# Side-chain swaps in a nanobody against a Gemmatimonadota lipoprotein

The target is a lipoprotein from a Gemmatimonadota bacterium: MQSYFRCLAMISVLALGACASGSGGSSAPRSNPNQIVAAELTGQYSTMSVYEAIGRLRPTWFRTRATEAEAVARVDNQNYGLSYLRSLPAEDVATLNFVNRRDATFRFGGRWDGPVIQVTTLRR

The starting nanobody, numbered sequentially along its chain, is: QVQLVESGGGLVQPGGSLRLSCAASGFTFSSRDTGWFRQDPGKEREFVAALVGSTGSTAYADSVKGRFTISRDNAKNTLYLQMNNPKPEDTAVYYCARHLPLRPDFRGIQALYWGQGTQVTVSS

Structure prediction before any mutation:
Amino acid sequence: MQSYFRCLAMISVLALGACASGSGGSSAPRSNPNQIVAAELTGQYSTMSVYEAIGRLRPTWFRTRATEAEAVARVDNQNYGLSYLRSLPAEDVATLNFVNRRDATFRFGGRWDGPVIQVTTLRR
Amino acid sequence: QVQLVESGGGLVQPGGSLRLSCAASGFTFSSRDTGWFRQDPGKEREFVAALVGSTGSTAYADSVKGRFTISRDNAKNTLYLQMNNPKPEDTAVYYCARHLPLRPDFRGIQALYWGQGTQVTVSS
Repeated sequence: MQSYFRCLAMISVLALGACASGSGGSSAPRSNPNQIVAAELTGQYSTMSVYEAIGRLRPTWFRTRATEAEAVARVDNQNYGLSYLRSLPAEDVATLNFVNRRDATFRFGGRWDGPVIQVTTLRR
Repeated sequence: QVQLVESGGGLVQPGGSLRLSCAASGFTFSSRDTGWFRQDPGKEREFVAALVGSTGSTAYADSVKGRFTISRDNAKNTLYLQMNNPKPEDTAVYYCARHLPLRPDFRGIQALYWGQGTQVTVSS
């Protein structure tokens, strides 16, 4: 009886490890790598800043190309430095969109020295 | 969910005083930037006063500086607007609002959540 429980416990430990790995394989349908939607910002993310949430969900958005400036945070129709996202609660966001430098000129006009993180806020 | 409920509006004589209150649920005034707006019928809402949640710093529209004071009671989770020496042009519906984080220069104040408003009428 005692040795059978120890064998089961060891199998359970391996199964827990395998289950944890296997559970990670049940990801949702392919998401847009250039977009985060409100559904992705629920649960544990709702108490985070936008900066923290992006760091968890799309960390490559923060990489700066050697030939480009740091991303600009565009919140609705106003431009901010990237650090503004550290104070912006994720709970207030409808969508986040990563817009590369070329597409920023097309979408927003004017001249851009780097990519844009477009924030669309929730409204009451 | 975020809710804001204004009270304390009414009729006041020029040179008198009135204190507006705003009770909040779903957040604390110490954790978010908030303020007061006002609106005449058929016009856009006008900024009156703002308060930075984390620091307690305040800003005022030029038309009310020296007469109105924004404050809060964190224990009651209540925001106030003390209206001293009101003028007939201060007649409006007053709204409590929660903002996006304020810039240091207070430009581009973006309110996300509004109360239903409280009418203030200053007799002529």

All structures are modeled, so every effect on binding is a prediction rather than a measurement.

## The CDR3 loop and CDR1

Trial 1 combines Leu100Asn and Arg103Lys, and the target is predicted to be bound far more weakly than by the template (the best design so far, initially the starting nanobody). In the template's CDR3, Leu100 rests against target Thr121, while Arg103 lies on target Tyr80 and hydrogen-bonds to the backbone of target Asn79. The variant has no reliable pose. Lost hydrophobic packing or lysine's more limited hydrogen bonding could be responsible.

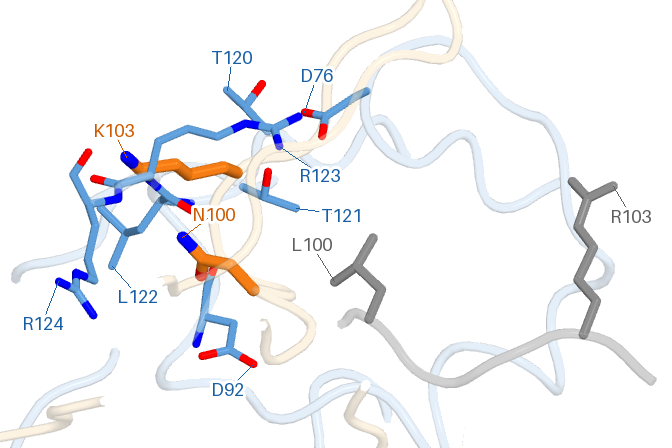
Leu100Asn and Arg103Lys, overlaid on the template's pose near target Asp92, Thr121 and Arg123, with old side chains gray, new ones orange and target residues blue. Only one of the repeated predictions is pictured each time, with dashes for its possible hydrogen bonds; the discussion ignores those that don't recur across predictions.

Trial 2, Phe106Gly: a much worse predicted binder. Binder Phe106 has no steady target contact, so lost contacts do not explain why the variant cannot be placed with confidence. Trading an aromatic ring for flexible glycine may disturb the shape of CDR3.

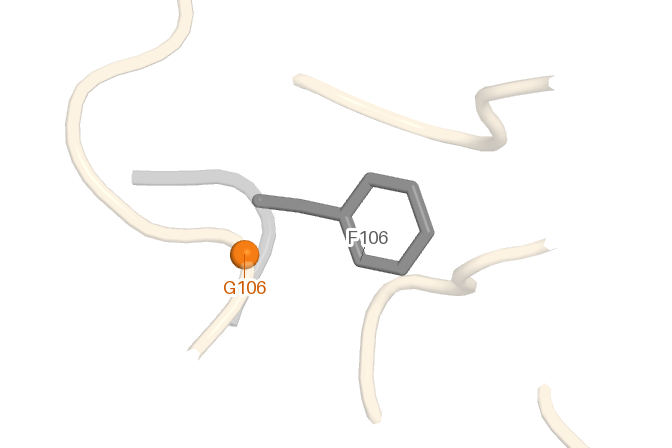
Phe106Gly, with no target residue close enough to draw.

In trial 3, the modeled complex suggests that Tyr113Trp loosens binding. Binder Tyr113, at the end of CDR3, lies against target Arg124. Tryptophan can also stack with arginine, but the variant's pose is uncertain, perhaps because the larger ring fits poorly here.

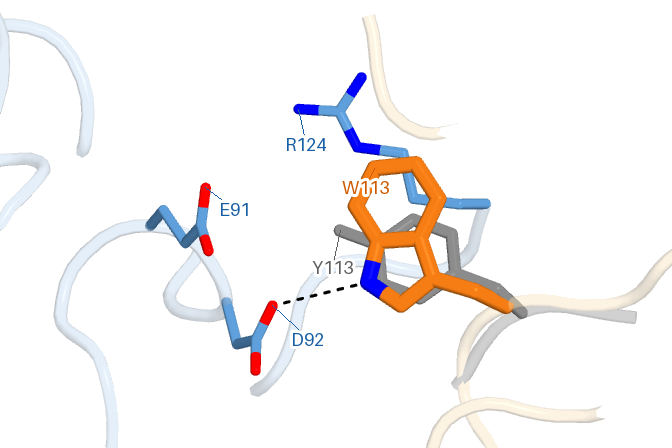
Tyr113Trp near target Glu91, Asp92 and Arg124.

In trial 4, Phe106Gly with Tyr113Arg seems to strongly disfavor complex formation in the model. The ring facing target Arg124 is gone, and no dependable pose emerges. Because Phe106Gly is very damaging alone, this pair says little about arginine at binder position 113.

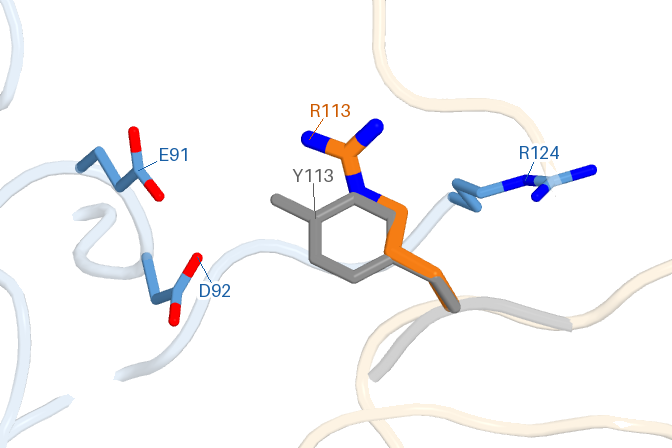
Tyr113Arg, overlaid on the template's pose near target Glu91, Asp92 and Arg124.

Following Leu100Arg and Gly108Arg in trial 5, binding is expected to be far weaker. In the template, Leu100 touches target Thr121 and the Gly108 backbone hydrogen-bonds to target Gln78. Long, charged side chains may be hard to accommodate against these strand residues, though the variant's placement is too uncertain to tell.

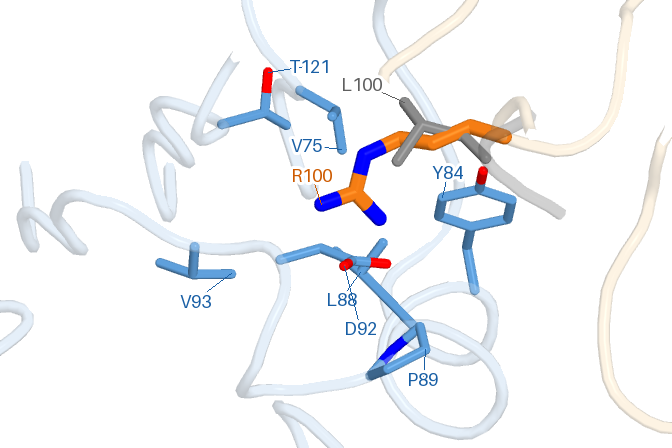
Leu100Arg, overlaid on the template's pose near target Leu88, Asp92 and Thr121.

Trial 6, Pro101Leu with Arg103Phe: a much poorer binder by prediction. Binder Pro101 nestles against target Tyr84, Ser87, Leu88 and Pro89, and its backbone hydrogen-bonds to that tyrosine. Leucine lacks proline's rigidity, and phenylalanine cannot supply arginine's hydrogen bond to target Asn79. Either loss could explain the unresolved pose.

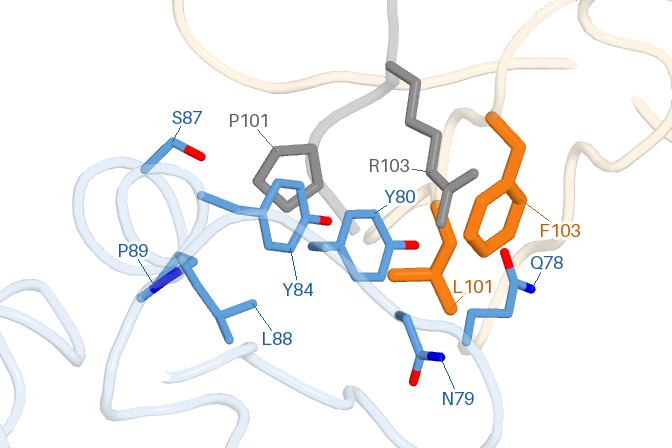
Pro101Leu and Arg103Phe, overlaid on the template's pose near target Asn79, Tyr80, Tyr84 and Leu88.

In trial 7, modeling suggests that Thr34Val with Arg103Gly greatly loosens binding. Binder Thr34, in CDR1, has no lasting target contact, whereas glycine at 103 removes the side chain that engages target Asn79 and Tyr80. That is the more obvious reason for the ill-defined complex, but the swaps are not tested separately.

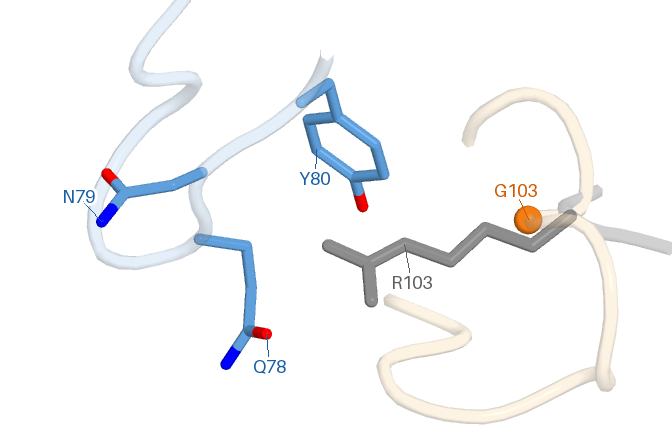
Arg103Gly near target Gln78, Asn79 and Tyr80.

Relative to the template, Arg107Glu in trial 8 is predicted to strongly disfavor complex formation. Binder Arg107 has no regular partner on the target, yet the variant lacks a convincing pose. The charge reversal may alter CDR3 or be unfavorable near a site that includes target Asp76, Glu91 and Asp92.

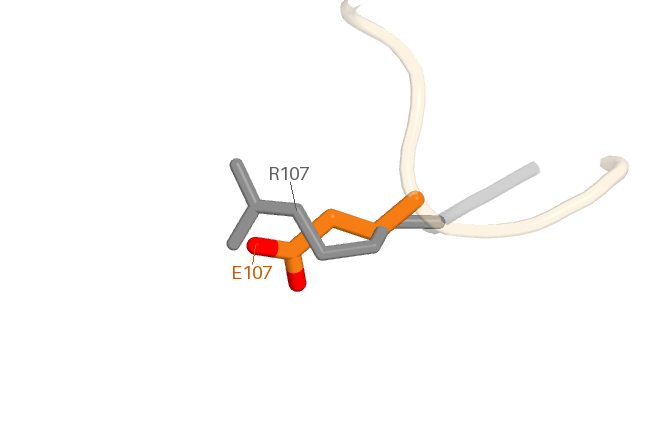
Arg107Glu, with no target residue near enough to show.

## Contacts with target Gln78, Asn79 and Tyr80

Following Gly108Ile and Gln110Asn in trial 9, the target is predicted to be held much more weakly. Binder Gly108 bonds through its backbone to target Gln78, while binder Gln110 lies against that residue and hydrogen-bonds to target Tyr80. No clear pose is found. Branched isoleucine may restrict the backbone, and the shorter asparagine may not reach the tyrosine.

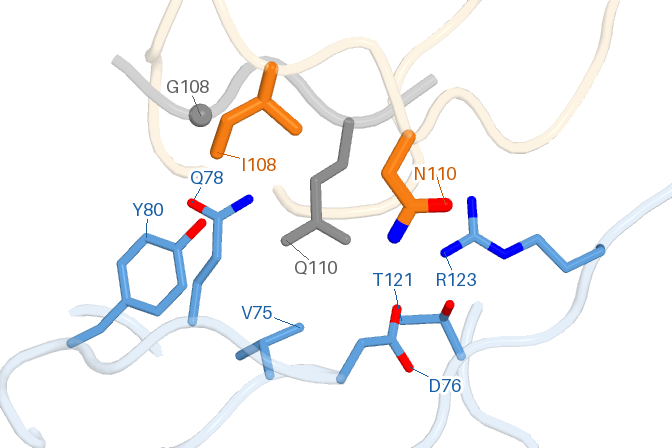
Gly108Ile and Gln110Asn, overlaid on the template's pose near target Gln78, Tyr80 and Arg123.

Trial 10, Gly108Leu with Gln110Phe: a far worse computed binder. Phenylalanine cannot reproduce the glutamine's hydrogen bond to target Tyr80, and the binder's placement is again doubtful. Every larger residue tried at binder position 108 fares badly, which suggests a need for glycine, although each comes with another swap.

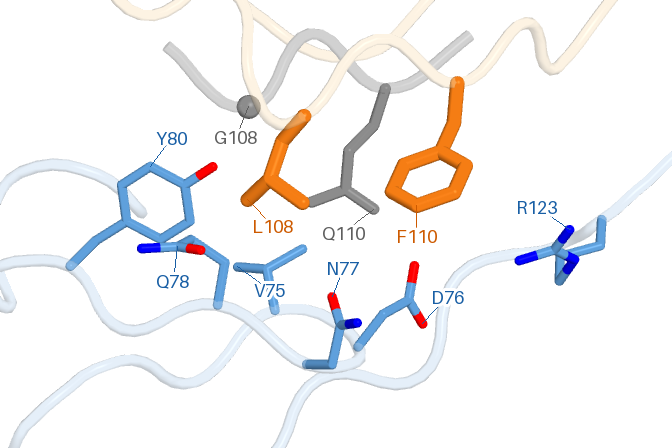
Gly108Leu and Gln110Phe near target Asp76, Gln78, Tyr80 and Arg123.

In trial 11, the model suggests that Arg98Gln with Arg103Ile sharply loosens binding. Binder Arg98 forms salt bridges with target Glu91 and Asp92, which neutral glutamine cannot make. Isoleucine likewise cannot keep the side-chain hydrogen bond to target Asn79. Both losses may contribute, and no trustworthy pose remains.

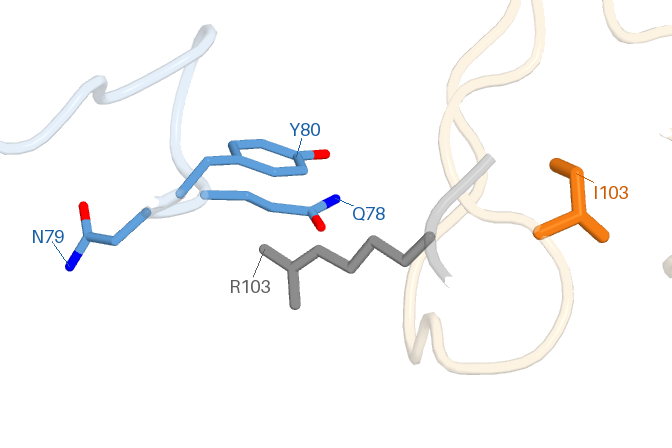
Arg103Ile, overlaid on the template's pose near target Gln78, Asn79 and Tyr80.

## CDR1, CDR3 and the target's charged residues

Relative to the template, Thr34Ser with Tyr113Arg in trial 12 seems to favor complex formation in the model. Binder Ser34, like threonine, makes no steady target contact. Binder Arg113 keeps the packing against target Arg124 and adds a hydrogen bond to the backbone of target Leu122, while binder Pro101 loses contact with target Pro89. The new bond may offset the closeness of like charges, but neither swap can be credited alone. Both are carried into the new template.

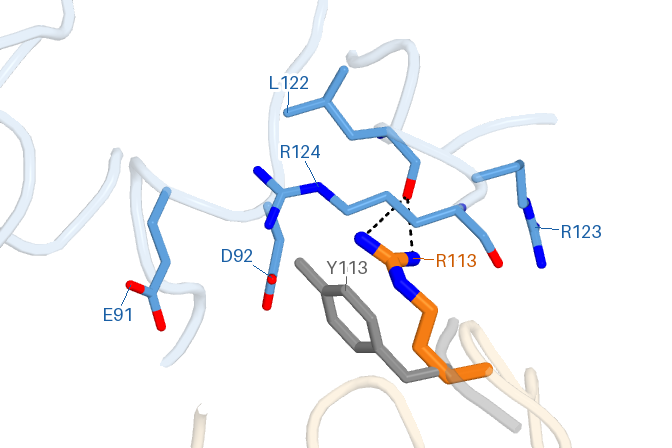
Tyr113Arg near target Leu122, Arg123 and Arg124.

Following Arg103Pro in trial 13, the target is expected to be bound less well than by the new template. Proline still touches target Tyr80 but forfeits the hydrogen bonds that Arg103 now makes to target Gln78 and the Asn79 backbone. Elsewhere, binder Arg98 loses its salt bridge to target Glu91. Binder Pro101 regains target Pro89 and the Gly108 backbone gains a bond to target Tyr80, apparently too little to compensate.

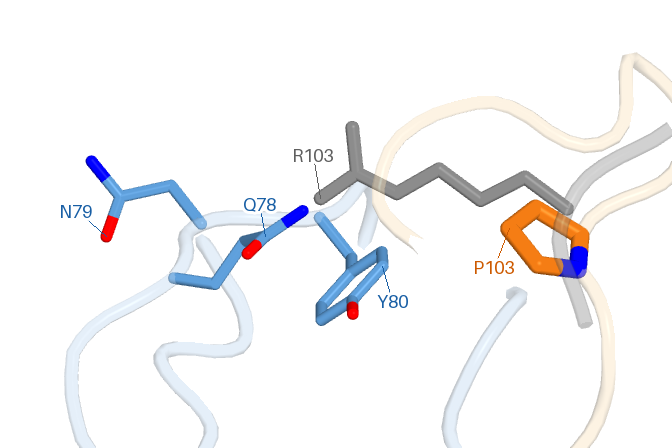
Arg103Pro near target Gln78, Asn79 and Tyr80.

Trial 14, Arg32Glu with Ala111Ser: a much weaker predicted binder. Binder Arg32, in CDR1, rests on target Pro89 and forms a salt bridge with target Glu91, while the backbone of binder Ala111 bonds to target Arg123. The variant has no well-defined pose. Repulsion between the new glutamate and Glu91 is a plausible cause, though the serine may contribute.

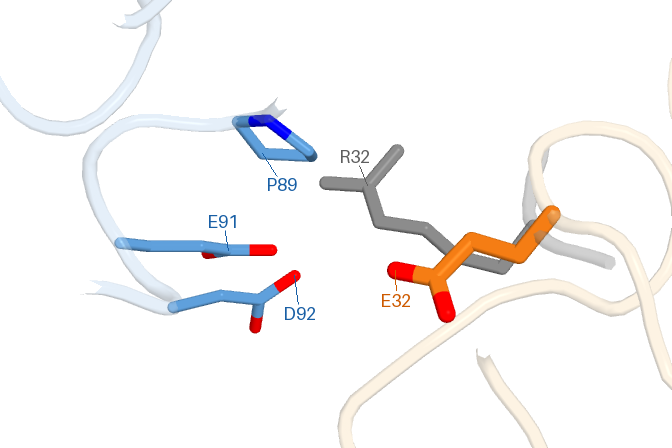
Arg32Glu, overlaid on the template's pose near target Pro89, Glu91 and Asp92.

## CDR3 and its base

In trial 15, the modeled complex suggests that His99Leu greatly tightens binding. Neither residue makes a steady target contact, so direct contacts do not account for the gain. Sitting between binder Arg98 and Leu100, leucine may help CDR3 hold its binding shape. This swap joins the template.

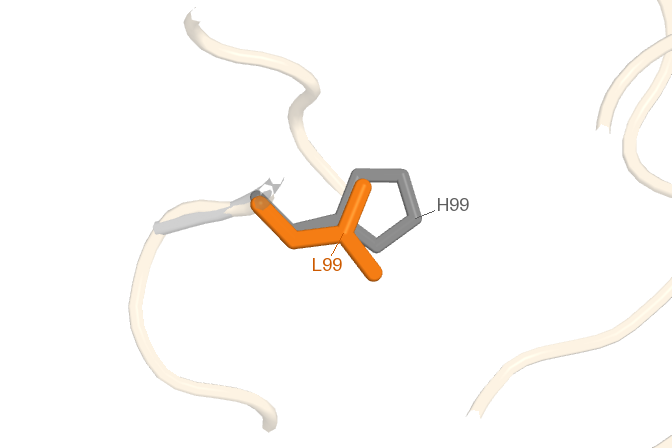
His99Leu, with no target residue close enough to draw.

Relative to that template, Pro101Arg with Arg113Tyr in trial 16 is predicted to disfavor complex formation. Binder Arg101 keeps the backbone bond to target Tyr84 and the packing against Tyr84 and Ser87, but loses target Leu88. The restored Tyr113 lies on target Arg124 without a like charge. Elsewhere, binder Gln110 loses target Gln78 and Tyr80, and binder Ala111 loses its bond to target Arg123. This suggests a shift in the loop, which either swap could cause.

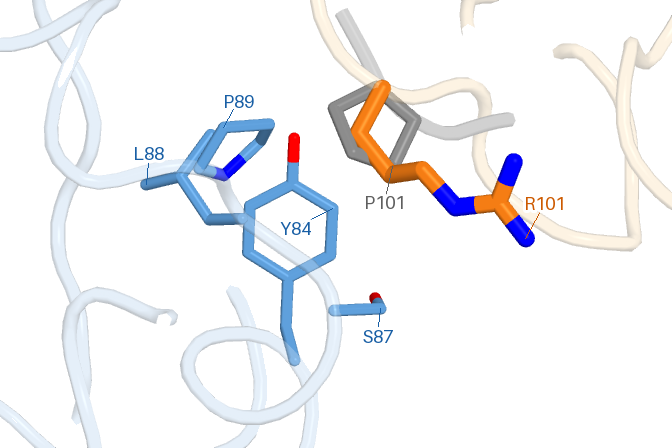
Pro101Arg near target Tyr84, Ser87, Leu88 and Pro89.

## The whole interface

The best design carries Thr34Ser, His99Leu and Tyr113Arg. Its interface is modeled with confidence, and it is predicted to bind far better than the starting nanobody.

Its sequence is: QVQLVESGGGLVQPGGSLRLSCAASGFTFSSRDSGWFRQDPGKEREFVAALVGSTGSTAYADSVKGRFTISRDNAKNTLYLQMNNPKPEDTAVYYCARLLPLRPDFRGIQALRWGQGTQVTVSS

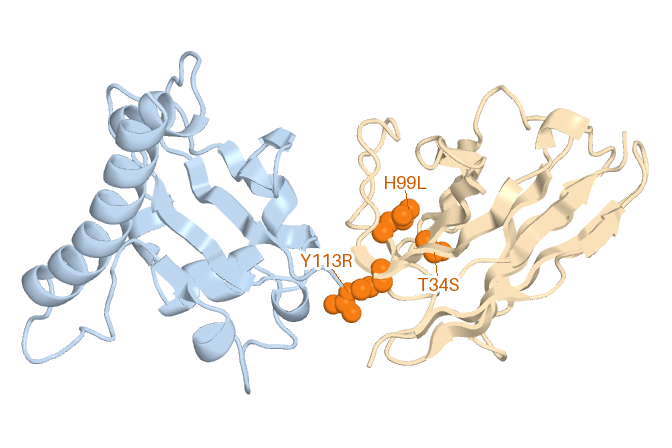
The final complex, with the target pale blue, the binder pale orange and side chains that differ from the start shown as orange spheres.

The predictions favor a binder that works mainly through CDR3 and meets target Glu91 and Asp92 with arginines at positions 32 and 98. They favor nonpolar side chains at binder positions 100 and 101, with leucine against target Thr121 and proline against target Tyr84, Ser87 and Leu88. The target strand from Gln78 to Tyr80 is best matched by the long, hydrogen-bonding side chains of binder Arg103 and Gln110 and by the backbone of Gly108. Binder Ala111, Leu112 and Arg113 cover target Arg123 and Arg124, although the bond from Arg113 to target Leu122 does not persist. Many of these preferences rest on paired swaps, including that for Ser34 together with Arg113.

Binder positions without steady target contacts matter too, and single swaps favor leucine at 99, phenylalanine at 106 and arginine at 107. The predictions argue against glycine at 106, glutamate at 107, proline at 103 and tryptophan at 113 and, less directly, against an acid at 32 or bulk at 108.